The target was a DUF302 domain-containing protein from Bilophila, possibly a single domain of it. Its site combined helices and loops, and the binder was an antibody Fv.

Target sequence: MHTTEGLVSKPCAGSVETVWNRLLETLKILNVPLFATVDHAANARAAGLFMPETRVAFFGKPAVGTHLMLERPEVALELPLRIVISEVPGEGTMLFMPDILWLAHRYGIDPQLDSLRKTLGFMALVSDKVCGD

Starting design: VH: QVQLVQSGAEVKKPGSSVKVSCKASGGTLSKYIVSWVRQAPGQGLEYLGYISQRAQEIRYNQKFKGRVTITADKSTSTAYMELSSLRSEDTAVYYCARDDREPGGDYALAYWGQGTMVTVSS VL: DVVMTQSPLSLPVTLGQPASISCRSSQSLKLYSGYEWLYWFQQRPGQSPRRLIYKVSNRDSGVPDRFSGSGSGTDFTLKISRVEAEDVGVYYCMQNLLPPKTFGQGTKLEIK

This is the structural model for those sequences.
């Protein structure tokens, strides 16, 4: 089993559609702005290609993300936060998201910085609600 | 070479407050995390909290919440730590320290001031 | 709070001989990323602390290569391959993963 550095991967029960709707509802209940979504499989079909269902949600709270970007402007490359829900052949439905402590390491952000701690906790909470503990 | 210069030693009575200053010589503090750490005589190191002016964040070790206040003045490139309701066990050397933001460096407590002795006695 | 426990607390060493200082954390410092936020500081007599090692094994600029750090999870070690007179002082480990930052009790290194 290969683990990709900087990536959190979780298997999720249900179809991509089911897990995706659970993600959107989770963000709604937590009152977290959803900035954008990308449907890669639909984009592939529009280009005459096929790929398994793969969706990306971009979300975050400016009150937290702004502190991170003020601390390290380069971190704007990684914001807003995102989660991928993907059908992976042989694996079923998978959740992918960035490892927040790896981002702290990469961008030189103190892991005890309040905005970083809030981000870490929030992403853990969302992924647990969407795919289970 | 970075120098952090702290205010001089203080003798205080129990119940009073002390405010220690920390100033960067020949530079600015506003782009760094400035932290405060204390060391009681013959004892180890204890973290008090930090200020990041850039991130607009100030946080305290919960052990001291309600008694410690950390501030900064950007125009004078000076950070401050104030400890209130002083007790004899607050007798310690108080240090400021800042991070290192150079590529390949590390942020935590990279450069330290000379320390400020605070003595609390009746 | 994460408790950092150093051993030994007093370390008399003959000049030119190696020295080894152990630091143990009450919780794994690896749980969140595979990177470990474990640091070492030196405090010479009458001086402020000086950072020696960051993130387990990375020496700060100007730190002699006779200093090395190692370890993982809960168990970490600072080694001095050949102790010199200028190495006298107290050595502290610190964790920087879980708030608040916490230090070990210190290890006093002395020349015997």
């Amino acid at each position: 089993m290969h683990t990709t550095e900087g990536l959190v991967s979780k298997p999720c029960a249900g179809s991509v559609e089911t897990v995706w709707n659970r993600l959107l509802e989770t963000l709604k209940i937590l009152n977290v702005p959803l900035f954008a979504t990308v449907d890669h499989a639909a984009n592939a079909r529009a280009a005459g290609l096929f790929m398994p269902e793969t969706r990306v949600a971009f979300f975050g709270k400016p009150a937290v993300g702004t502190h991170l970007m003020l601390e390290r402007p380069e971190v704007a490359l990684e914001l807003p936060l995102r989660i991928v829900i993907s059908e992976v052949p042989g694996e079923g439905t998978m959740l992918f998201m960035p490892d927040i402590l790896w981002l702290a390491h990469r961008y030189g952000i103190d892991p005890q910085l309040d905005s970083l701690r809030k981000t870490l906790g929030f992403m853990a909470l969302v992924s647990d609600k969407v795919c289970g503990d | 070479q970075v120098q952090l210069v702290q205010s001089g030693a203080e003798v205080k009575k129990p119940g009073s407050s002390v405010k220690v200053s920390c100033k960067a010589s020949g530079g600015t503090l506003s782009k760094y995390i400035v932290s405060w750490v204390r060391q009681a005589p013959g004892q180890g190191l204890e973290y008090l909290g930090y200020i990041s002016q850039r991130a607009q964040e100030i946080r305290y070790n919960q052990k001291f919440k309600g008694r410690v206040t950390i501030t900064a003045d950007k125009s004078t490139s000076t950070a401050y730590m104030e400890l209130s309701s002083l007790r004899s066990e607050d007798t310690a050397v108080y240090y400021c320290a800042r991070d290192d933001r150079e590529p390949g460096g590390d942020y935590a407590l990279a450069y330290w001031g000379q320390g400020t002795m605070v003595t609390v006695s009746s | 709070d994460v408790v950092m426990t150093q051993s030994p607390l007093s370390l008399p060493v003959t000049l030119g001989q190696p020295a080894s200082i152990s630091c143990r954390s009450s919780q794994s410092l690896k749980l969140y990323s595979g990177y470990e936020w474990l640091y070492w500081f030196q405090q010479r007599p009458g001086q402020s602390p000086r950072r020696l090692i960051y993130k387990v094994s990375n020496r700060d600029s100007g730190v002699p290569d006779r200093f090395s750090g190692s370890g993982s999870g809960t168990d970490f070690t600072l080694k001095i391959s050949r102790v010199e007179a200028e190495d006298v002082g107290v050595y502290y480990c610190m964790q920087n993963l879980l708030p608040p930052k916490t230090f070990g009790q210190g290890t006093k290194l002395e020349i015997k």

Numbering is sequential along each chain, and binder residues are marked VH or VL. The site included target H67 to P73 and much of D99 to R117. All structures and binding effects described here were predicted by computation, and none was measured in a laboratory. Each mutant was made from the running best, initially the starting design, and mutations were carried forward only where stated.

## Mutant 1

VH R54P/E57D with VL N96H ranked far worse than the starting design. Originally, VH R54 lay against target E71, VH E57 hydrogen-bonded to target D114 and S115, and VL N96 to target D110. The mutant could not be placed reliably, leaving the cause unresolved. Proline may have distorted its loop, or the shorter aspartate may have fallen out of reach.

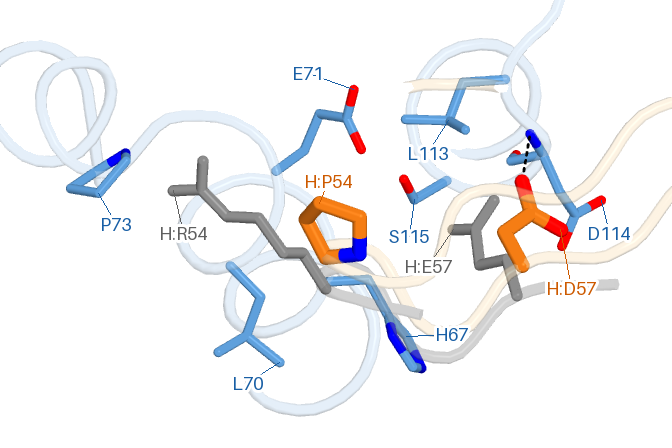
VH E57D/R54P near target H67, E71, D114 and S115, with old side chains in gray, new ones in orange and target residues in blue. Dashes in these pictures mark polar contacts in a single prediction; the text counts only contacts that most of the models share.

## Mutant 2

VH A55Y had a strongly negative predicted effect. The alanine had rested against target E71, with its backbone hydrogen-bonded to target H67. No dependable complex emerged with tyrosine, suggesting that this close approach left no room for a ring.

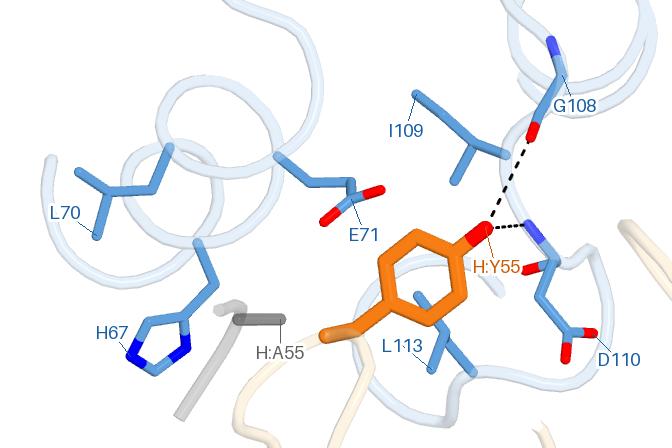
VH A55Y among target H67, L70, E71 and L113.

## Mutant 3

VL G34P left the ranking essentially unchanged. Neither residue made a persistent contact with the target, and this part of CDR-L1 apparently tolerated a stiffer backbone without benefiting from it.

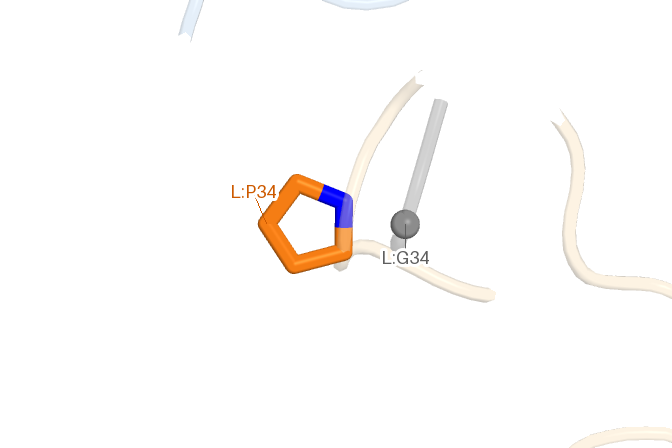
VL G34P, with no target residue near enough to be drawn.

## Mutant 4

The predicted effect of VL S33T was neutral. Serine had grazed target D99, L101 and W102, whereas threonine grazed only D99. An extra methyl group probably mattered little at so loose a contact.

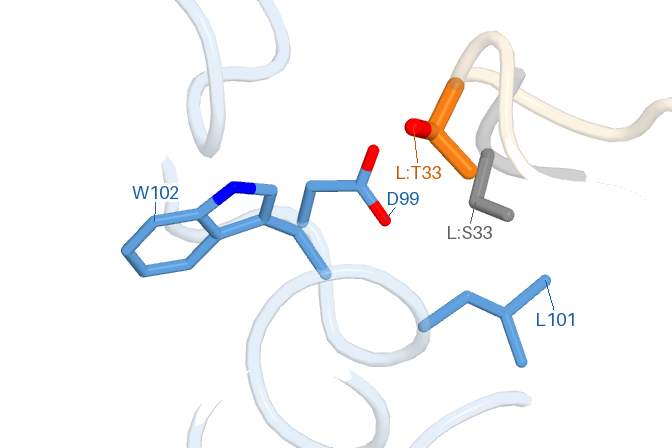
VL S33T beside target D99, L101 and W102.

## Mutant 5

VL Y32N/P99V ranked level with the running best. VL 32 was marginal before and after, brushing target D99 and L101 as tyrosine and only D99 as asparagine. At VL 99, valine, another compact nonpolar residue, preserved the proline's contacts with target Q112 and R117.

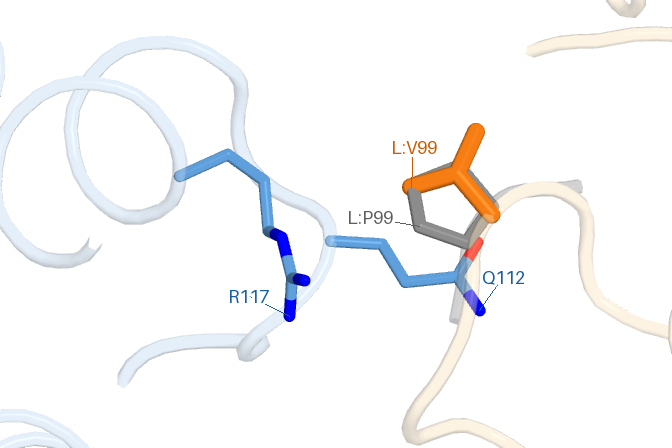
VL P99V next to target Q112 and R117.

## Mutant 6

VL S33E/N96W ranked far worse and gave no trustworthy binding geometry. Tryptophan may have crowded the spot where VL N96 had hydrogen-bonded to target D110, while glutamate at VL 33 may have been repelled by target D99. The two effects could not be separated.

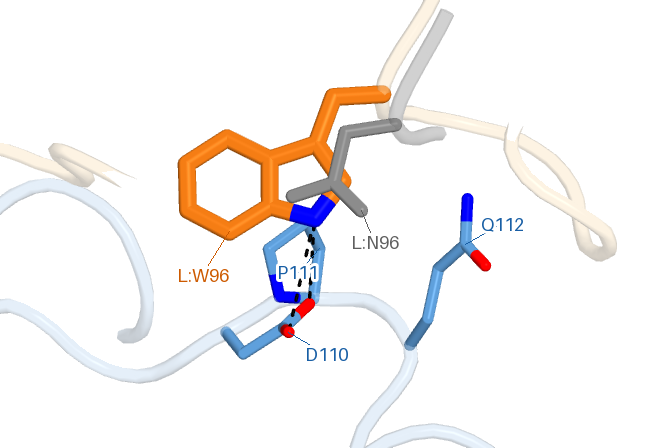
VL N96W beside target D110, P111 and Q112.

## Mutant 7

VH Q56R/Y107F with VL K101R made no appreciable difference to the ranking. VH R56 still lay against target L70, and VL R101 kept the salt bridge to target D110. VH F107 lost the tyrosine's contacts with target G108, I109 and D110. Either these were dispensable, or new contacts, including those of VH I33 with target D110 and L113, compensated.

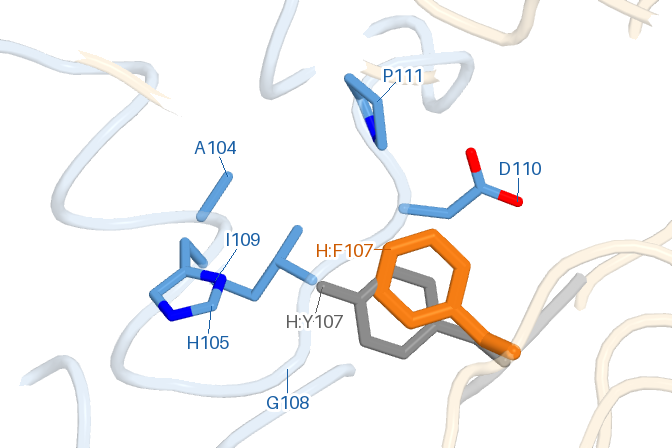
VH Y107F near target G108, I109 and D110.

## Mutant 8

VH R59K/Y107S with VL L98F ranked better and became the running best. VH K59 kept the salt bridge to target D114 without the arginine's proximity to target K118, which may have eased repulsion. VH S107 gave up the tyrosine's contacts, and VL F98 retained a backbone hydrogen bond to target Q112. No single mutation could be credited.

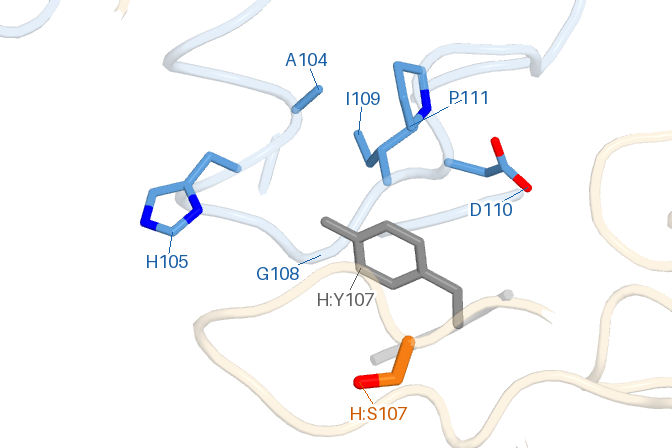
VH Y107S near target G108, I109 and D110.

## Mutant 9

For VL Y35Q/W37M/K55S, the predicted effect was strongly negative. The rings of VL Y35 and W37 had together covered target L101, W102, H105 and P111, with hydrogen bonds from VL Y35 to target E5 and from VL K55 to target H105. No reliable complex was obtained, plausibly because smaller or more flexible side chains could not replace this cluster around the histidine.

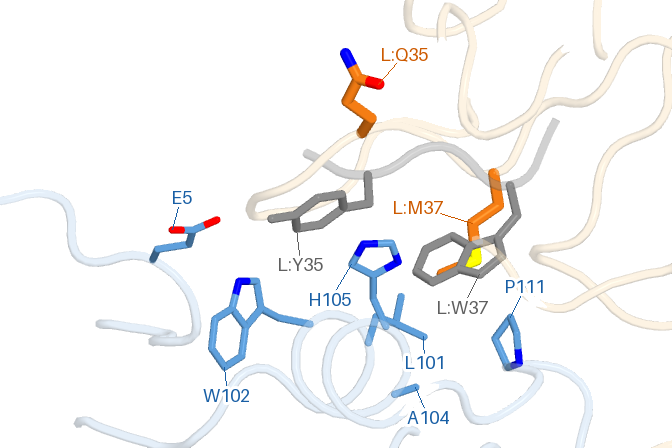
VL W37M/Y35Q with target E5, L101, W102, H105 and P111.

## Mutant 10

VH Q56H/E57R with VL K101R ranked worse. VH R57 gained a salt bridge to target D114, but lost the glutamate's hydrogen bonds and approached the positive target K118. VH H56 only skimmed target L70, while VL R101 kept its salt bridge to target D110. The hydrogen bonds at VH 57 may have been worth more than the new charge pair.

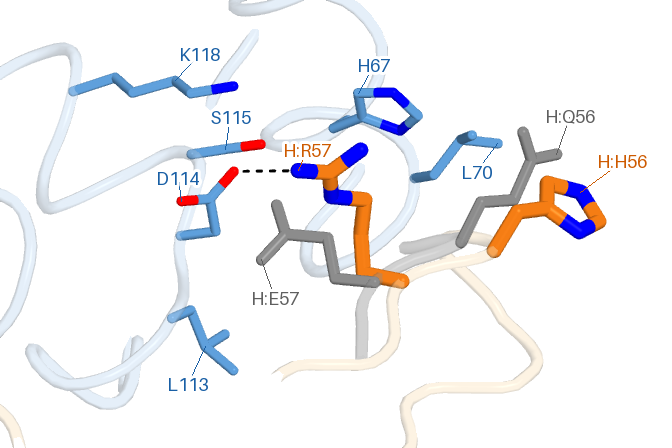
VH E57R/Q56H near target L70, D114, S115 and K118.

## Mutant 11

On its own, VH E57A had a negative predicted effect. Alanine lost the contacts with target H67 and L113 and the hydrogen bonds to the backbone of target D114 and S115 and the S115 side chain. A carboxylate is a good acceptor for backbone amides at the start of a helix, which probably outweighed the like charge of target D114.

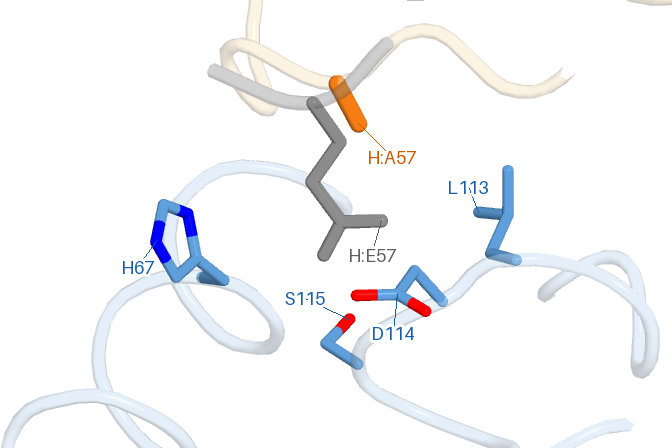
VH E57A with target H67, L113, D114 and S115.

## Mutant 12

VH I33Q/S52Y/R54K ranked far worse. In the running best, VH S52 and R54 both hydrogen-bonded to target E71, which VH I33 touched lightly. The mutant's placement was uncertain. Crowding from a tyrosine in place of the small serine was plausible, but that change was not tested alone.

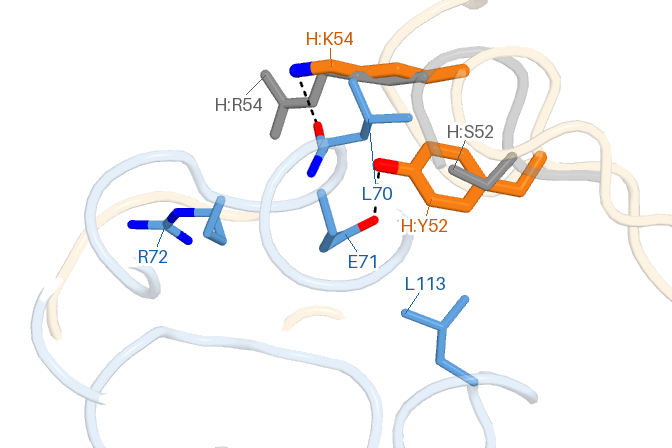
VH R54K/S52Y around target L70, E71, R72 and L113.

## Mutant 13

The predicted effect of VH I33Y was positive, and this mutant became the running best. Isoleucine had only just reached target E71, D110 and L113, whereas tyrosine settled against D110 and L113. VH S107 also gained contact with target D110. The larger ring appeared to fill spare space at the interface.

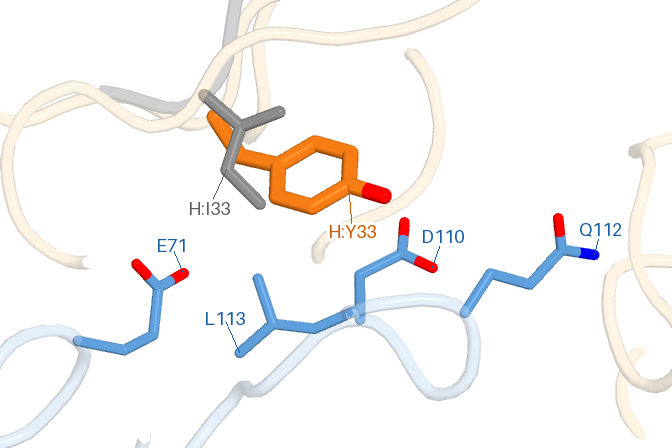
VH I33Y beside target E71, D110, Q112 and L113.

## Mutant 14

VH Y33I with VL L31Q/N96D ranked worse. The reversion removed the ring that had just proved favorable, and VL Q31 loosened the leucine's nonpolar contact with target L101. VL D96 still hydrogen-bonded to target Q112 but put a negative charge beside target D110. Each change could have contributed.

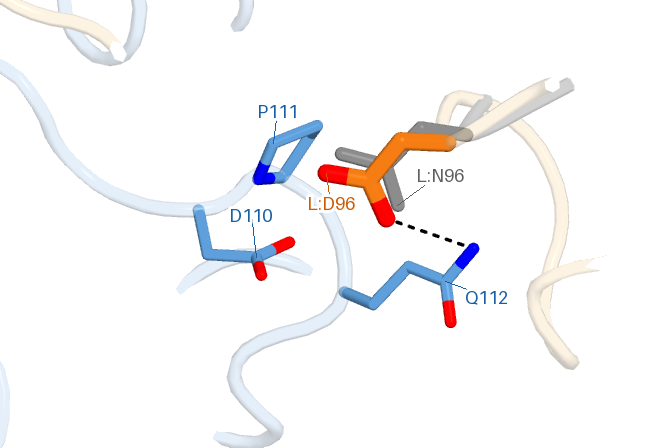
VL N96D next to target D110, P111 and Q112.

## Mutant 15

Combining VH R101F with VL Y35H/P99N had a negative predicted effect. VH F101 replaced a like-charge approach to target R72 with direct packing. However, VL H35 lost contact with target W102, and VL N99 kept only a faint touch on target Q112 and none on R117. The VL losses probably outweighed any relief of repulsion.

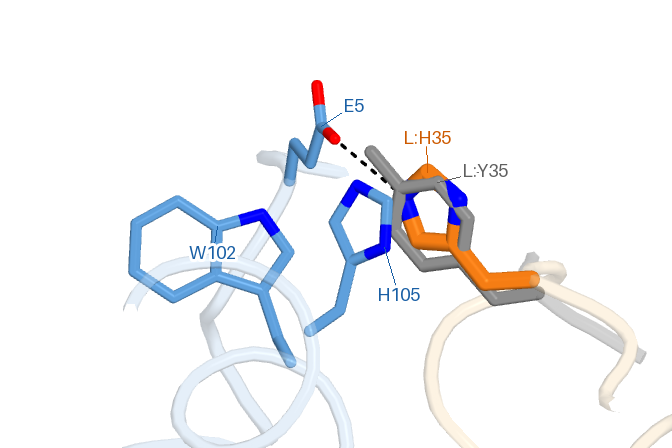
VL Y35H with target E5, W102 and H105.

## Mutant 16

VH R54N/E57V ranked far worse than the running best. VH N54 no longer reached target E71, and VH V57 retained only the contact with target L113, its side chain being unable to hydrogen-bond. VH Y50 also lost its hold on target L113 and D114, suggesting a wider loosening of CDR-H2.

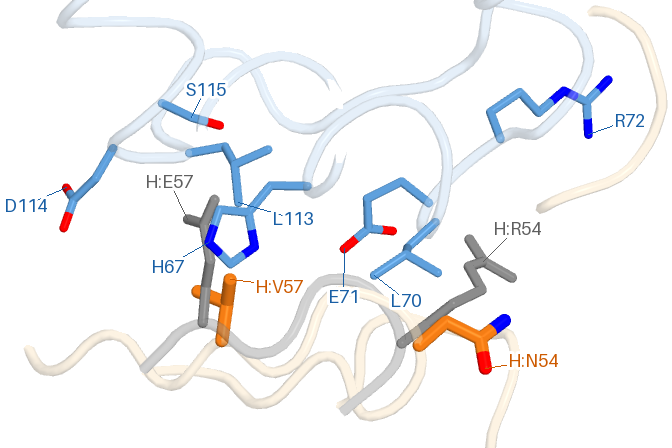
VH E57V/R54N near target H67, E71, L113, D114 and S115.

## Mutant 17

VH D99N with VL Y32N ranked better, and both mutations were kept. VH N99 removed a negative charge near target E71. VL N32 gave up the packing that the tyrosine had by then acquired with target V8, D99 and L120. Elsewhere, VL Y35 gained hydrogen bonds to the backbone of target L101 and W102, while VH R54 lost contact with target E71. Reduced repulsion was a plausible explanation, since VL Y32N had been part of the neutral mutant 5, but neither mutation was isolated.

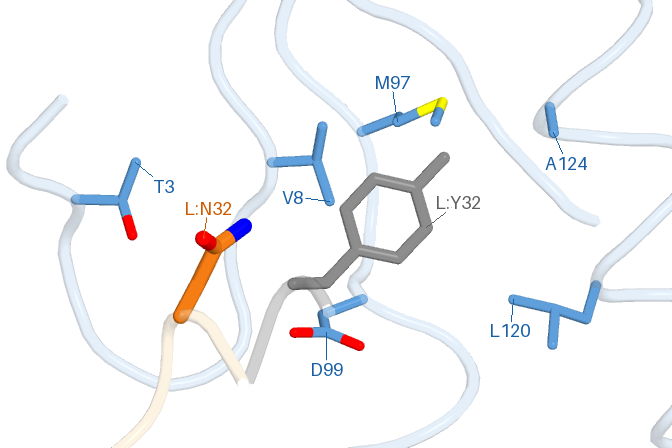
VL Y32N among target T3, V8, D99 and L120.

## Final design and target preferences

Mutant 17 was the best overall and ranked far better than the starting design, with a confidently predicted interface. It carried VH I33Y/R59K/D99N/Y107S and VL Y32N/L98F.

Final design: VH: QVQLVQSGAEVKKPGSSVKVSCKASGGTLSKYYVSWVRQAPGQGLEYLGYISQRAQEIKYNQKFKGRVTITADKSTSTAYMELSSLRSEDTAVYYCARNDREPGGDSALAYWGQGTMVTVSS VL: DVVMTQSPLSLPVTLGQPASISCRSSQSLKLNSGYEWLYWFQQRPGQSPRRLIYKVSNRDSGVPDRFSGSGSGTDFTLKISRVEAEDVGVYYCMQNLFPPKTFGQGTKLEIK

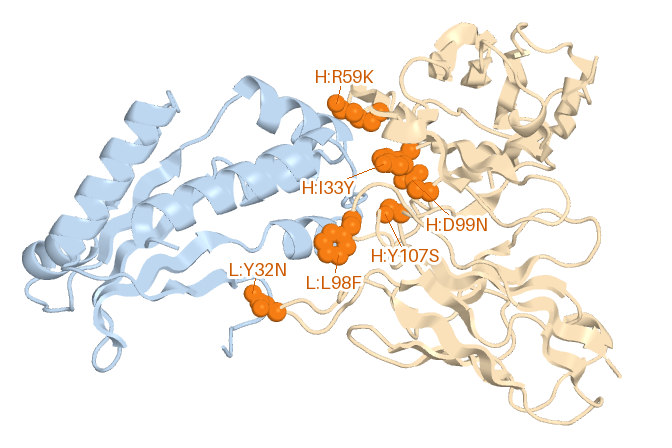
The final complex, with the target in pale blue, the binder in pale orange and side chains that differ from the start as orange spheres.

On the VH side, the predictions favored glutamate at VH 57 for hydrogen bonds to target D114 and S115, a small residue at VH 55 beside target H67 and E71, and tyrosine at VH 33 against target D110 and L113. Single mutations supported all three. VH Y50 and S52 supplied further hydrogen bonds, and positive side chains at VH 59 and VL 101 paired with target D114 and D110, respectively.

On the VL side, where the evidence came from combined mutations, the predictions favored VL Y35, W37 and K55 around target H105, a neutral amide at VL 96, and a compact nonpolar residue at VL 99. They disfavored bulk at VH 55 and loss of the glutamate at VH 57. Less directly, they argued against large rings at VH 52 or VL 96, and against acids at VH 99 or VL 96, which would face the target's own acidic E71 and D110.